Walking a nanobody across an arginine-rich strand of a BPSL0067 family protein

The target is a BPSL0067 family protein from Oxalobacteraceae, and the stretch used here may be only one domain of it. The binder is a nanobody, a single antibody domain that reaches its target mainly through three loops, CDR1 to CDR3. Both chains are numbered sequentially from their first residue.

Target sequence: MEYRYHGDMNQLQGHDPVGTGECVALVQAYAKAPRTVYWRPGKHVIDTSYIAPGTAIATFSSPAASFQPTHGNHAALFMYAGPKDPISHQAKYIVVMDQWKGRRVRSRRIDYYSPEAAKAKRILDSDNAAAFYVIR

The site centers on a target strand carrying R106, S107, R108 and R109, so it is strongly positive. Around it lie the target's Y93 and V95 on a neighboring strand, Y80, the loop residues P53, P83, W100 and R103, and N10 on a helix.

Starting nanobody: EVQLAESGGGLVEPGGSLRLSCAASGRTFSIDEMGWGRQAPGKQRELVATIENDGSAYYVDSVKGRFTISRDNAKNTVYLQMNSLKPEDTAVYYCNADEKYSPHITYISWGQGTQVTVSS

Folding the sequences together gives this model.
């Protein structure tokens, strides 16, 4: 089961943070995602040809495939994927609606980094489109 | 923060043309990519076209060959030339700009939108 906000995400732009103000609260409030202990990785966002706008997505920690806020995991509402690289066919970025403590709800671009580039540049999972999965 | 102001929308017949303009102000030195999205009634906003600082453009399949995006970096303005308009192009068109806020955070600023209506 996937979790999706069916309302107008554009009405969220600039909204005061909801709930605790942490990223999780946004997807729980709007997409009705359950407690994070129940989250499992679904479709790999960057490799999926279509993901409905408003779909809840997150990063997951490698060993347990679990969402753990203390390990820098992030959650957001998917908006759309950017242009595909003509050679790799990989979307160059994704656009999400998210929040975090001290920051209003806003859309942002999250760039794609290959595993090699992410390691070399020390890119956090929360800043890498490749690290996101649909929450199931 | 970047502020965006769209203009050029209106009512046209199928097959007609419109040219949208969008001027950016504020922290314009931090602008990277600019573009256009659109939102039809009851739908979520979708990407239409993007253009990089160097003029490299991208279009979604539904508008390729009909729409042309261009930018004037000296004026911080992006344009969307829309030809061969169809009823399914009816939407509010929103200008956007990618604002580099820090090395790892790029915000997307959106304008207020301009209505395009294509009907016979």

In the starting model, CDR3 does most of the work. T106 pairs backbone to backbone with the target's R109, I108 does the same with S107, and Y107 lies over R103 and R106. Binder acids D32, D98 and E99 face the arginines, while E52 in CDR2 faces K92. Framework residues such as R45 and L47 touch N10 and Y80.

Every structure here is a computer model, and every effect on binding was worked out by comparing a prediction model's interface scores, not by experiment. Each mutant was built on the incumbent, the best design so far.

The first mutant carried E52L/T106A. E52, in CDR2, had formed a salt bridge with the target's K92; T106, in CDR3, had paired with R109 through its backbone and packed against it. In comparison to the incumbent, the binder carrying E52L/T106A shows a large predicted loss of affinity for the target, so the starting design stayed. The model could not place either new residue reliably, so there are no contacts to read. Leucine cannot answer K92's charge and alanine offers less surface to R109, which may both matter, but the pair was not separated.

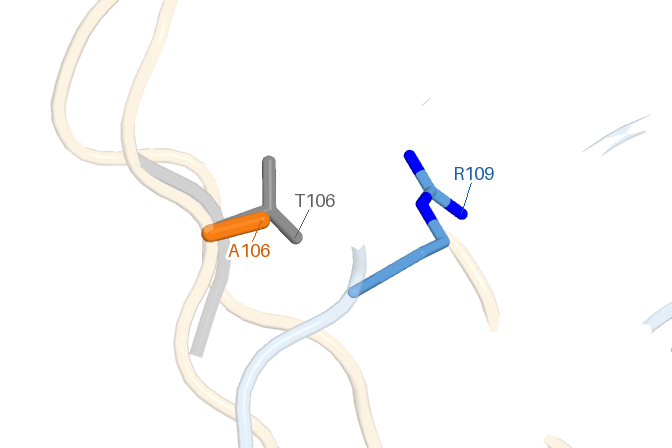
T106A beside the target's R109, with the old side chain in gray, the new one in orange and the target residue in blue. Here and below, any dashes link polar atoms that lie close in one sampled model; the discussion ignores those that don't recur across predictions.

The second mutant carried T106I/Y107F, neighbors in CDR3. T106 had its backbone pairing and packing with R109; Y107 had hydrogen-bonded to R103 and lain over R103 and R106. Predicted affinity annotation (T106I/Y107F): no real departure from the incumbent, which was kept. I106 held the same contacts as threonine. F107 gave up the hydrogen bond but spread over W100, R103, R106 and R108. The wider aromatic contact may have offset the lost hydroxyl.

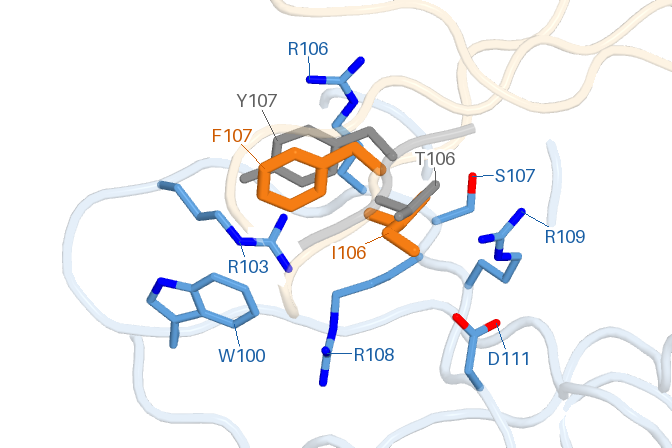
T106I and Y107F near the target's W100, R103, R106, R108 and R109.

The third mutant carried T106V/I108V. T106 was still the residue paired with R109, and I108 had packed on V95 and R108 while pairing with the backbone of S107. The predicted effect of T106V/I108V on binding, judged against the incumbent, is an improvement, and this mutant became the new incumbent. V106 kept both contacts with R109. V108 kept its backbone pairing and packed on V95, S107, R108 and R109. Compact, oily side chains that leave the backbone pairing intact probably suit this strand, though the credit cannot be divided between the two.

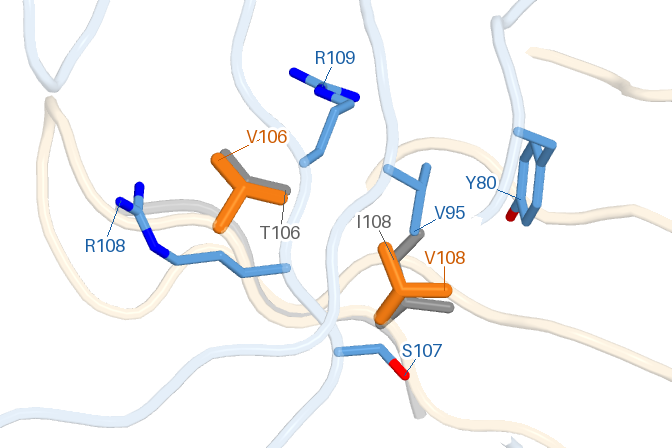
T106V and I108V along the target strand, with V95, S107, R108 and R109 drawn.

The next swaps were E52Q/Y107Q. E52 had its salt bridge with K92, and Y107 packed on R103 and R106. Here is the modelled call for E52Q/Y107Q: binding is down, and the incumbent stayed. Q52 found no steady partner on the target. Q107 hydrogen-bonded to R106 and packed on it but lost R103. Glutamine has neither glutamate's charge nor tyrosine's ring, a likely reason for the drop, although either swap could be the main cause.

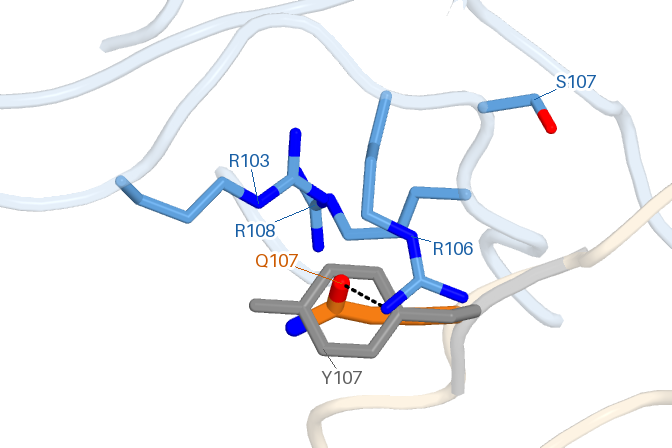
Y107Q near the target's R103, R106, S107 and R108.

Next came D32I/Y107L. D32, in CDR1, had formed a salt bridge with R109, and Y107 packed on R103 and R106. Introducing D32I/Y107L into the binder left its predicted affinity for the target about unchanged, so the incumbent was not replaced. I32 made only slight contact with R109, and L107 kept R106 but not R103. Meanwhile the binder's E33 formed a salt bridge with R109, while E99 lost its own with R106. E33 may have made up for the charge missing at position 32.

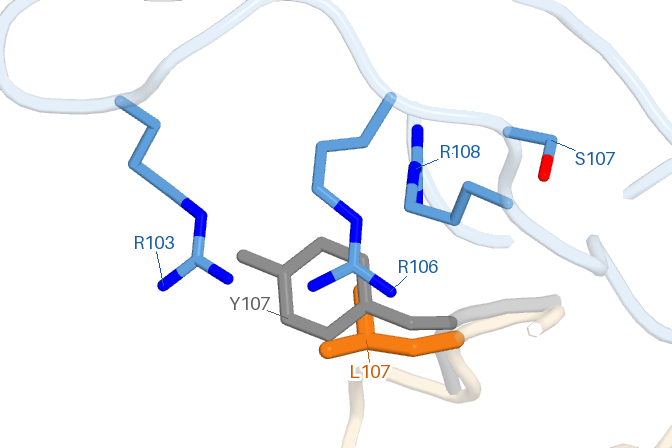
Y107L near the target's R103, R106, S107 and R108.

The following mutant carried V106E/Y107Q. V106 had paired with R109 and packed on it; Y107 covered R103 and R106. In comparison to the incumbent, the binder carrying V106E/Y107Q shows a large expected loss of affinity for the target, and the incumbent stayed. Neither new side chain could be placed with confidence, so the contacts explain nothing directly. A charged side chain may simply fit poorly where an oily one had packed, even with an arginine nearby.

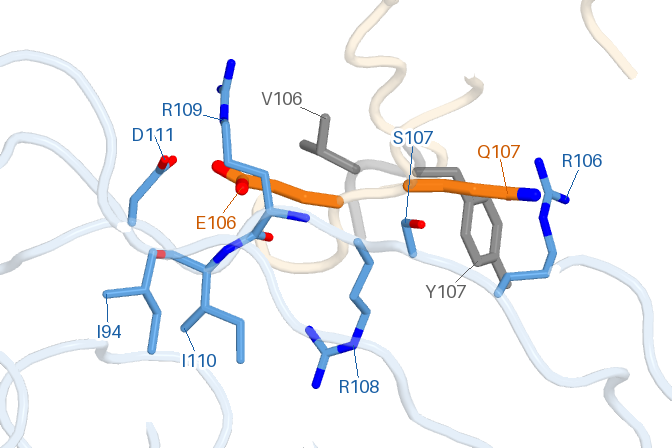
V106E and Y107Q laid onto the earlier design's pose, near the target's R106, R108 and R109.

The next pair was D98N/V106I, both in CDR3. D98 had formed a salt bridge with R109, and V106 had its backbone pairing and packing with the same arginine. Predicted affinity annotation (D98N/V106I): large improvement over the incumbent, so this mutant took its place. N98 hydrogen-bonded to R109 in place of the salt bridge, I106 kept valine's contacts, and E99 lost its salt bridge with R106. On paper that is a loss of charge pairing, so the contacts do not explain the gain. Perhaps a neutral amide relieved crowding among the binder's acids, but the two swaps were not tested apart.

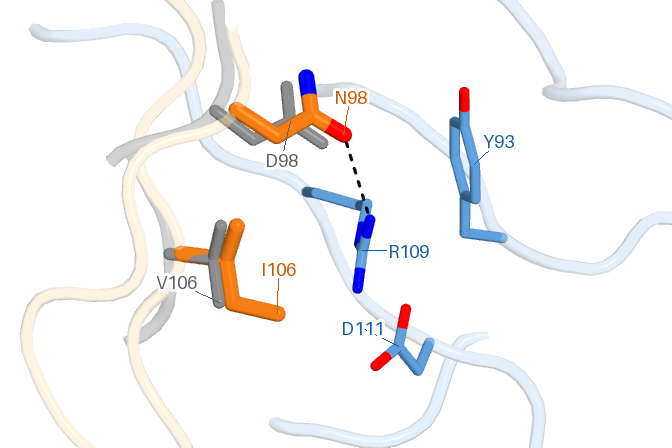
D98N and V106I near the target's Y93, R109 and D111.

D32K/Y107S followed. D32 held a salt bridge with R109, and Y107 packed on R103 and R106. The computed effect of D32K/Y107S on binding, judged against the incumbent, is a large reduction, and the incumbent stayed. K32 put a positive charge close to the positive R109, and S107 scarcely reached R106 and S107. E33 gained a salt bridge with R109, but E52 lost the one with K92. Like charges repelling at position 32 and a side chain too small at 107 are both plausible causes.

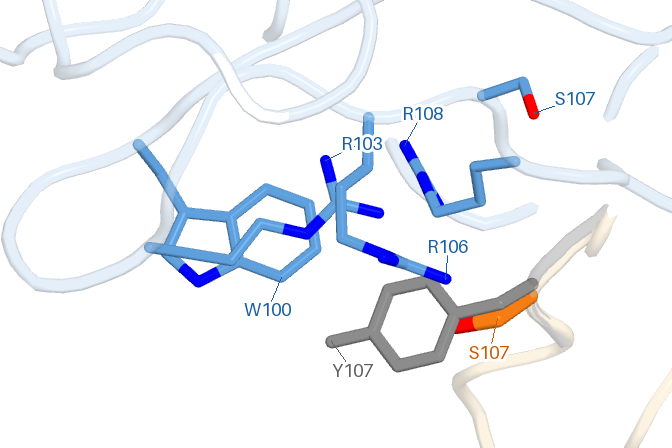
Y107S near the target's W100, R103, R106 and R108.

Then came N98I/I105N, again in CDR3. N98 had hydrogen-bonded to R109, and I105 had packed on the target's W100. Here is the predicted call for N98I/I105N: binding is down, and the incumbent was retained. I98 only grazed R109, and N105 had no steady contact. The swaps put an oily side chain where a polar one had met an arginine, and a polar one where an oily one had met a tryptophan, which probably explains the drop without saying which cost more.

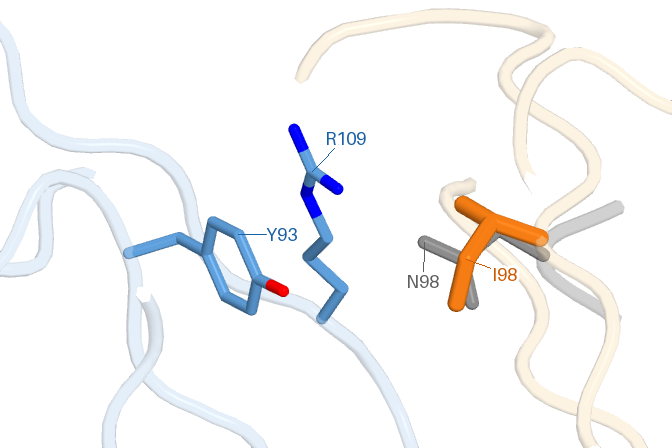
N98I near the target's Y93 and R109.

D32I/Y107L was then tried again, now on the newer incumbent. D32 still had its salt bridge with R109, and Y107 still packed on R103 and R106. Introducing D32I/Y107L into the binder left its affinity for the target about unchanged in the prediction, and the incumbent stayed. I32 again barely met R109, and L107 again kept only R106. This time two binder acids stepped in, E1 with a salt bridge to R106 and E33 with one to R109. That shift of charge may be what balanced the loss.

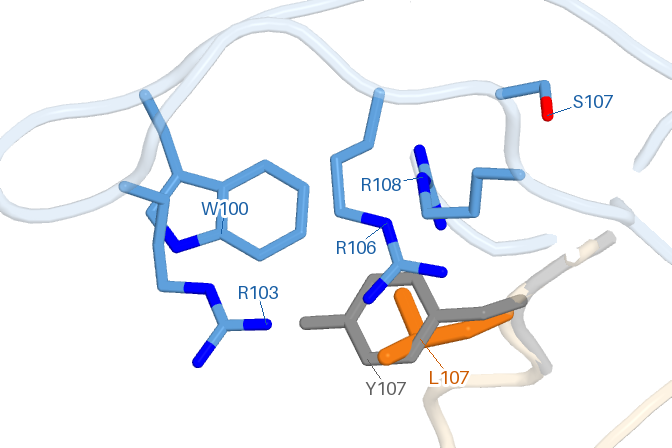
Y107L, on the newer incumbent, near the target's W100, R103, R106 and R108.

The next mutant carried N98L/Y107F. N98 had its hydrogen bond to R109, and Y107 its packing on R103 and R106. In comparison to the incumbent, the binder carrying N98L/Y107F shows a large modelled loss of affinity for the target, so nothing was carried forward. L98 packed on R109, and F107 reached W100 as well as R103 and R106. However, E33 lost its contacts with Y93, and D32 its salt bridge with R109. Leucine cannot hydrogen-bond through its side chain, a probable part of the cost.

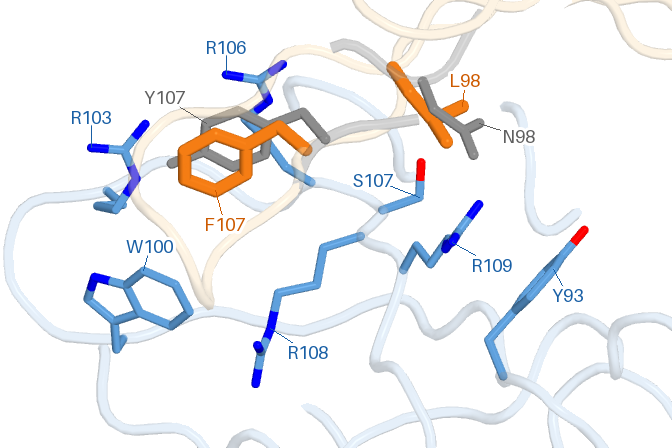
N98L and Y107F near the target's Y93, W100, R103, R106 and R109.

N98D/Y107F came next, returning position 98 to its original residue. The old contacts were the same, N98 with R109 and Y107 with R103 and R106. Predicted affinity annotation (N98D/Y107F): large decline from the incumbent, which stayed. D98 regained its salt bridge with R109, and F107 again packed on W100, R103 and R106, while E52 lost K92. The local contacts look good, so they do not account for the drop; an extra acid in an already acidic patch of the binder is one possibility.

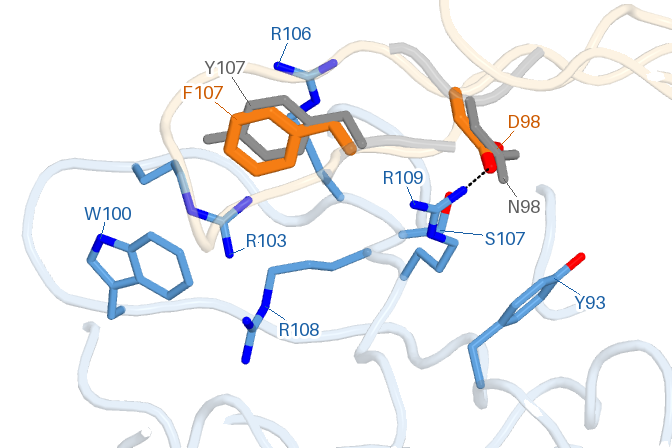
N98D and Y107F near the target's Y93, W100, R103, R106 and R109.

The next swaps were N98Q/V108T. N98 had hydrogen-bonded to R109; V108 had packed on V95, R108 and R109 and paired with the backbone of S107. The predicted effect of N98Q/V108T on binding, judged against the incumbent, is a large reduction, and the incumbent stayed. Q98 reached both Y93 and R109, and T108 added a hydrogen bond to S107 while losing its packing on R109. More hydrogen bonds did not help here. Threonine's polar hydroxyl may be unwelcome beside V95, and glutamine's extra length may also count.

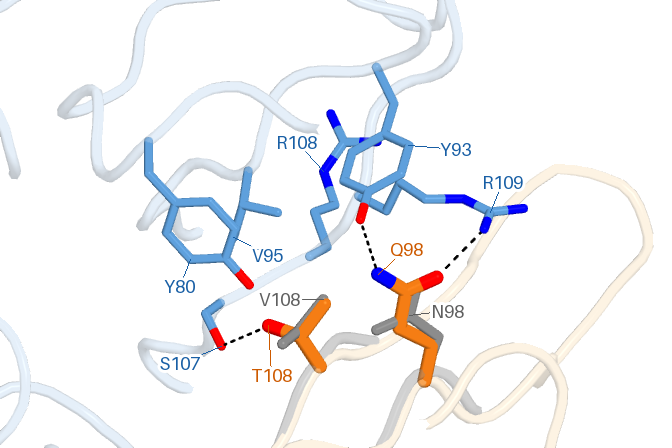
N98Q and V108T near the target's Y93, V95, S107, R108 and R109.

D32I/E99W followed. D32 had its salt bridge with R109, while E99, in CDR3, by now made only slight contact with R106. Here is the modelled call for D32I/E99W: binding is up, and this mutant became the incumbent. Neither I32 nor W99 touched the target much. Elsewhere, E1 formed a salt bridge with R106, N98 exchanged its hydrogen bond to R109 for packing, and Y107 packed on R108. The new side chains' own contacts do not explain the gain; E1 may have supplied some of the charge given up.

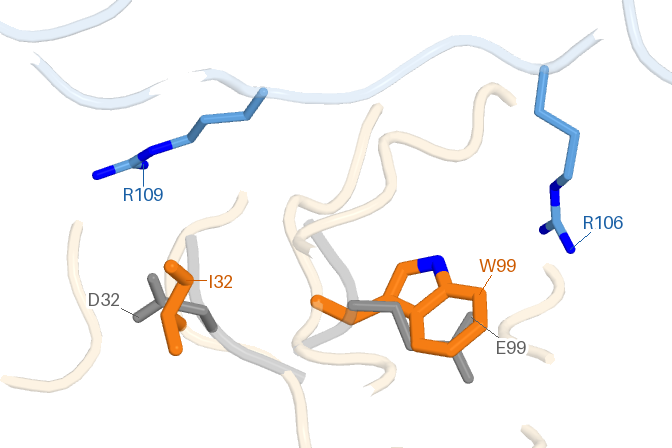
D32I and E99W near the target's R106 and R109.

Attention moved to CDR2 with T50W/Y58M. T50 had only brushed P83 and Y93, and Y58 had packed on P83. Introducing T50W/Y58M into the binder left its predicted affinity for the target about unchanged, so the incumbent stayed. W50 and M58 both packed on P83. One larger side chain and one without a ring seem to have covered the proline about as well as the original pair.

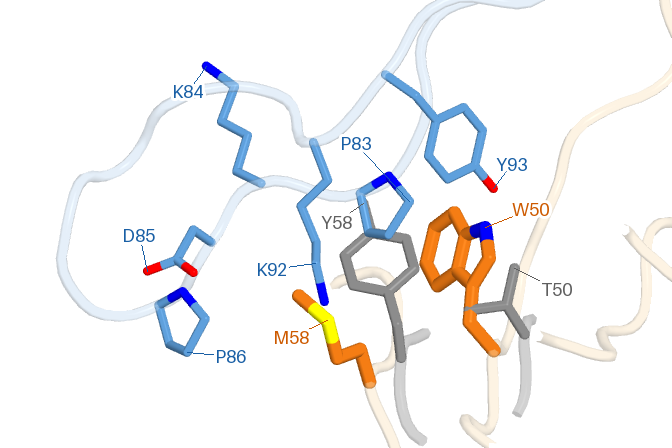
T50W and Y58M near the target's P83, K92 and Y93.

The same two positions were then changed to T50L/Y58R. T50 had its light touch on P83 and Y93, and Y58 its packing on P83. In comparison to the incumbent, the binder carrying T50L/Y58R shows almost no predicted change in affinity for the target, and the incumbent was kept. L50 packed on P83, as did R58, whose side chain also hydrogen-bonded to the backbone of K84. R58 sat close to K92, though, and that like charge may have cancelled the benefit.

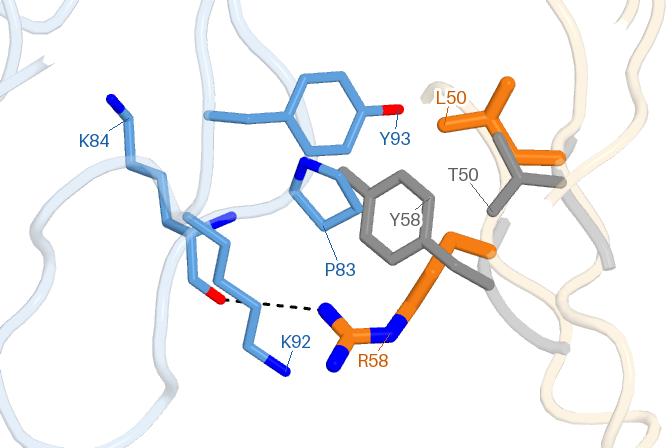
T50L and Y58R near the target's P83, K84, K92 and Y93.

The overall best design is therefore the mutant that brought in D32I/E99W. Relative to the start it carries D32I, D98N, E99W, T106I and I108V, and its binding is predicted to be far stronger.

Best design: EVQLAESGGGLVEPGGSLRLSCAASGRTFSIIEMGWGRQAPGKQRELVATIENDGSAYYVDSVKGRFTISRDNAKNTVYLQMNSLKPEDTAVYYCNANWKYSPHIIYVSWGQGTQVTVSS

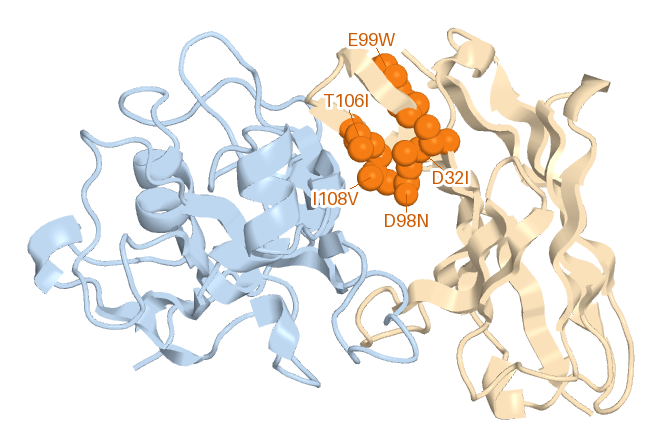
The whole complex, with the target in pale blue, the binder in pale orange and the side chains that differ from the start as orange spheres.

What this target wants, as far as the predictions go, is a CDR3 that lies along the R106 to R109 strand. Position 106 favors valine or isoleucine, which pack on R109 while the backbone pairing holds; the mutants with alanine or glutamate there fell far, though each carried a second swap. Position 108 favors a compact oily residue against V95, with valine the best seen and threonine part of a poor pair. Position 105 probably needs an oily side chain for W100, on the evidence of one combined swap.

Position 98 favors asparagine. Aspartate, leucine, isoleucine and glutamine all came in losing pairs, so the preference is consistent, but never isolated. At 107, tyrosine is the safest choice: glutamine and serine appeared only in weaker mutants, leucine was tolerated beside D32I, and phenylalanine ranged from neutral to part of a large loss.

The arginines call for some negative charge, but more acid is not always better. In the best model, E1 meets R106 and E33 meets R109, while position 32 accepts isoleucine. A lysine at 32 is best avoided, since it faces R109. E52 is best left alone, as both mutants that changed it fared worse, even though its salt bridge with K92 is absent from the best model. Positions 50 and 58 look forgiving as long as something covers P83. R45 against N10 and L47 against Y80 persist in the best model, but were never varied, so their importance remains untested.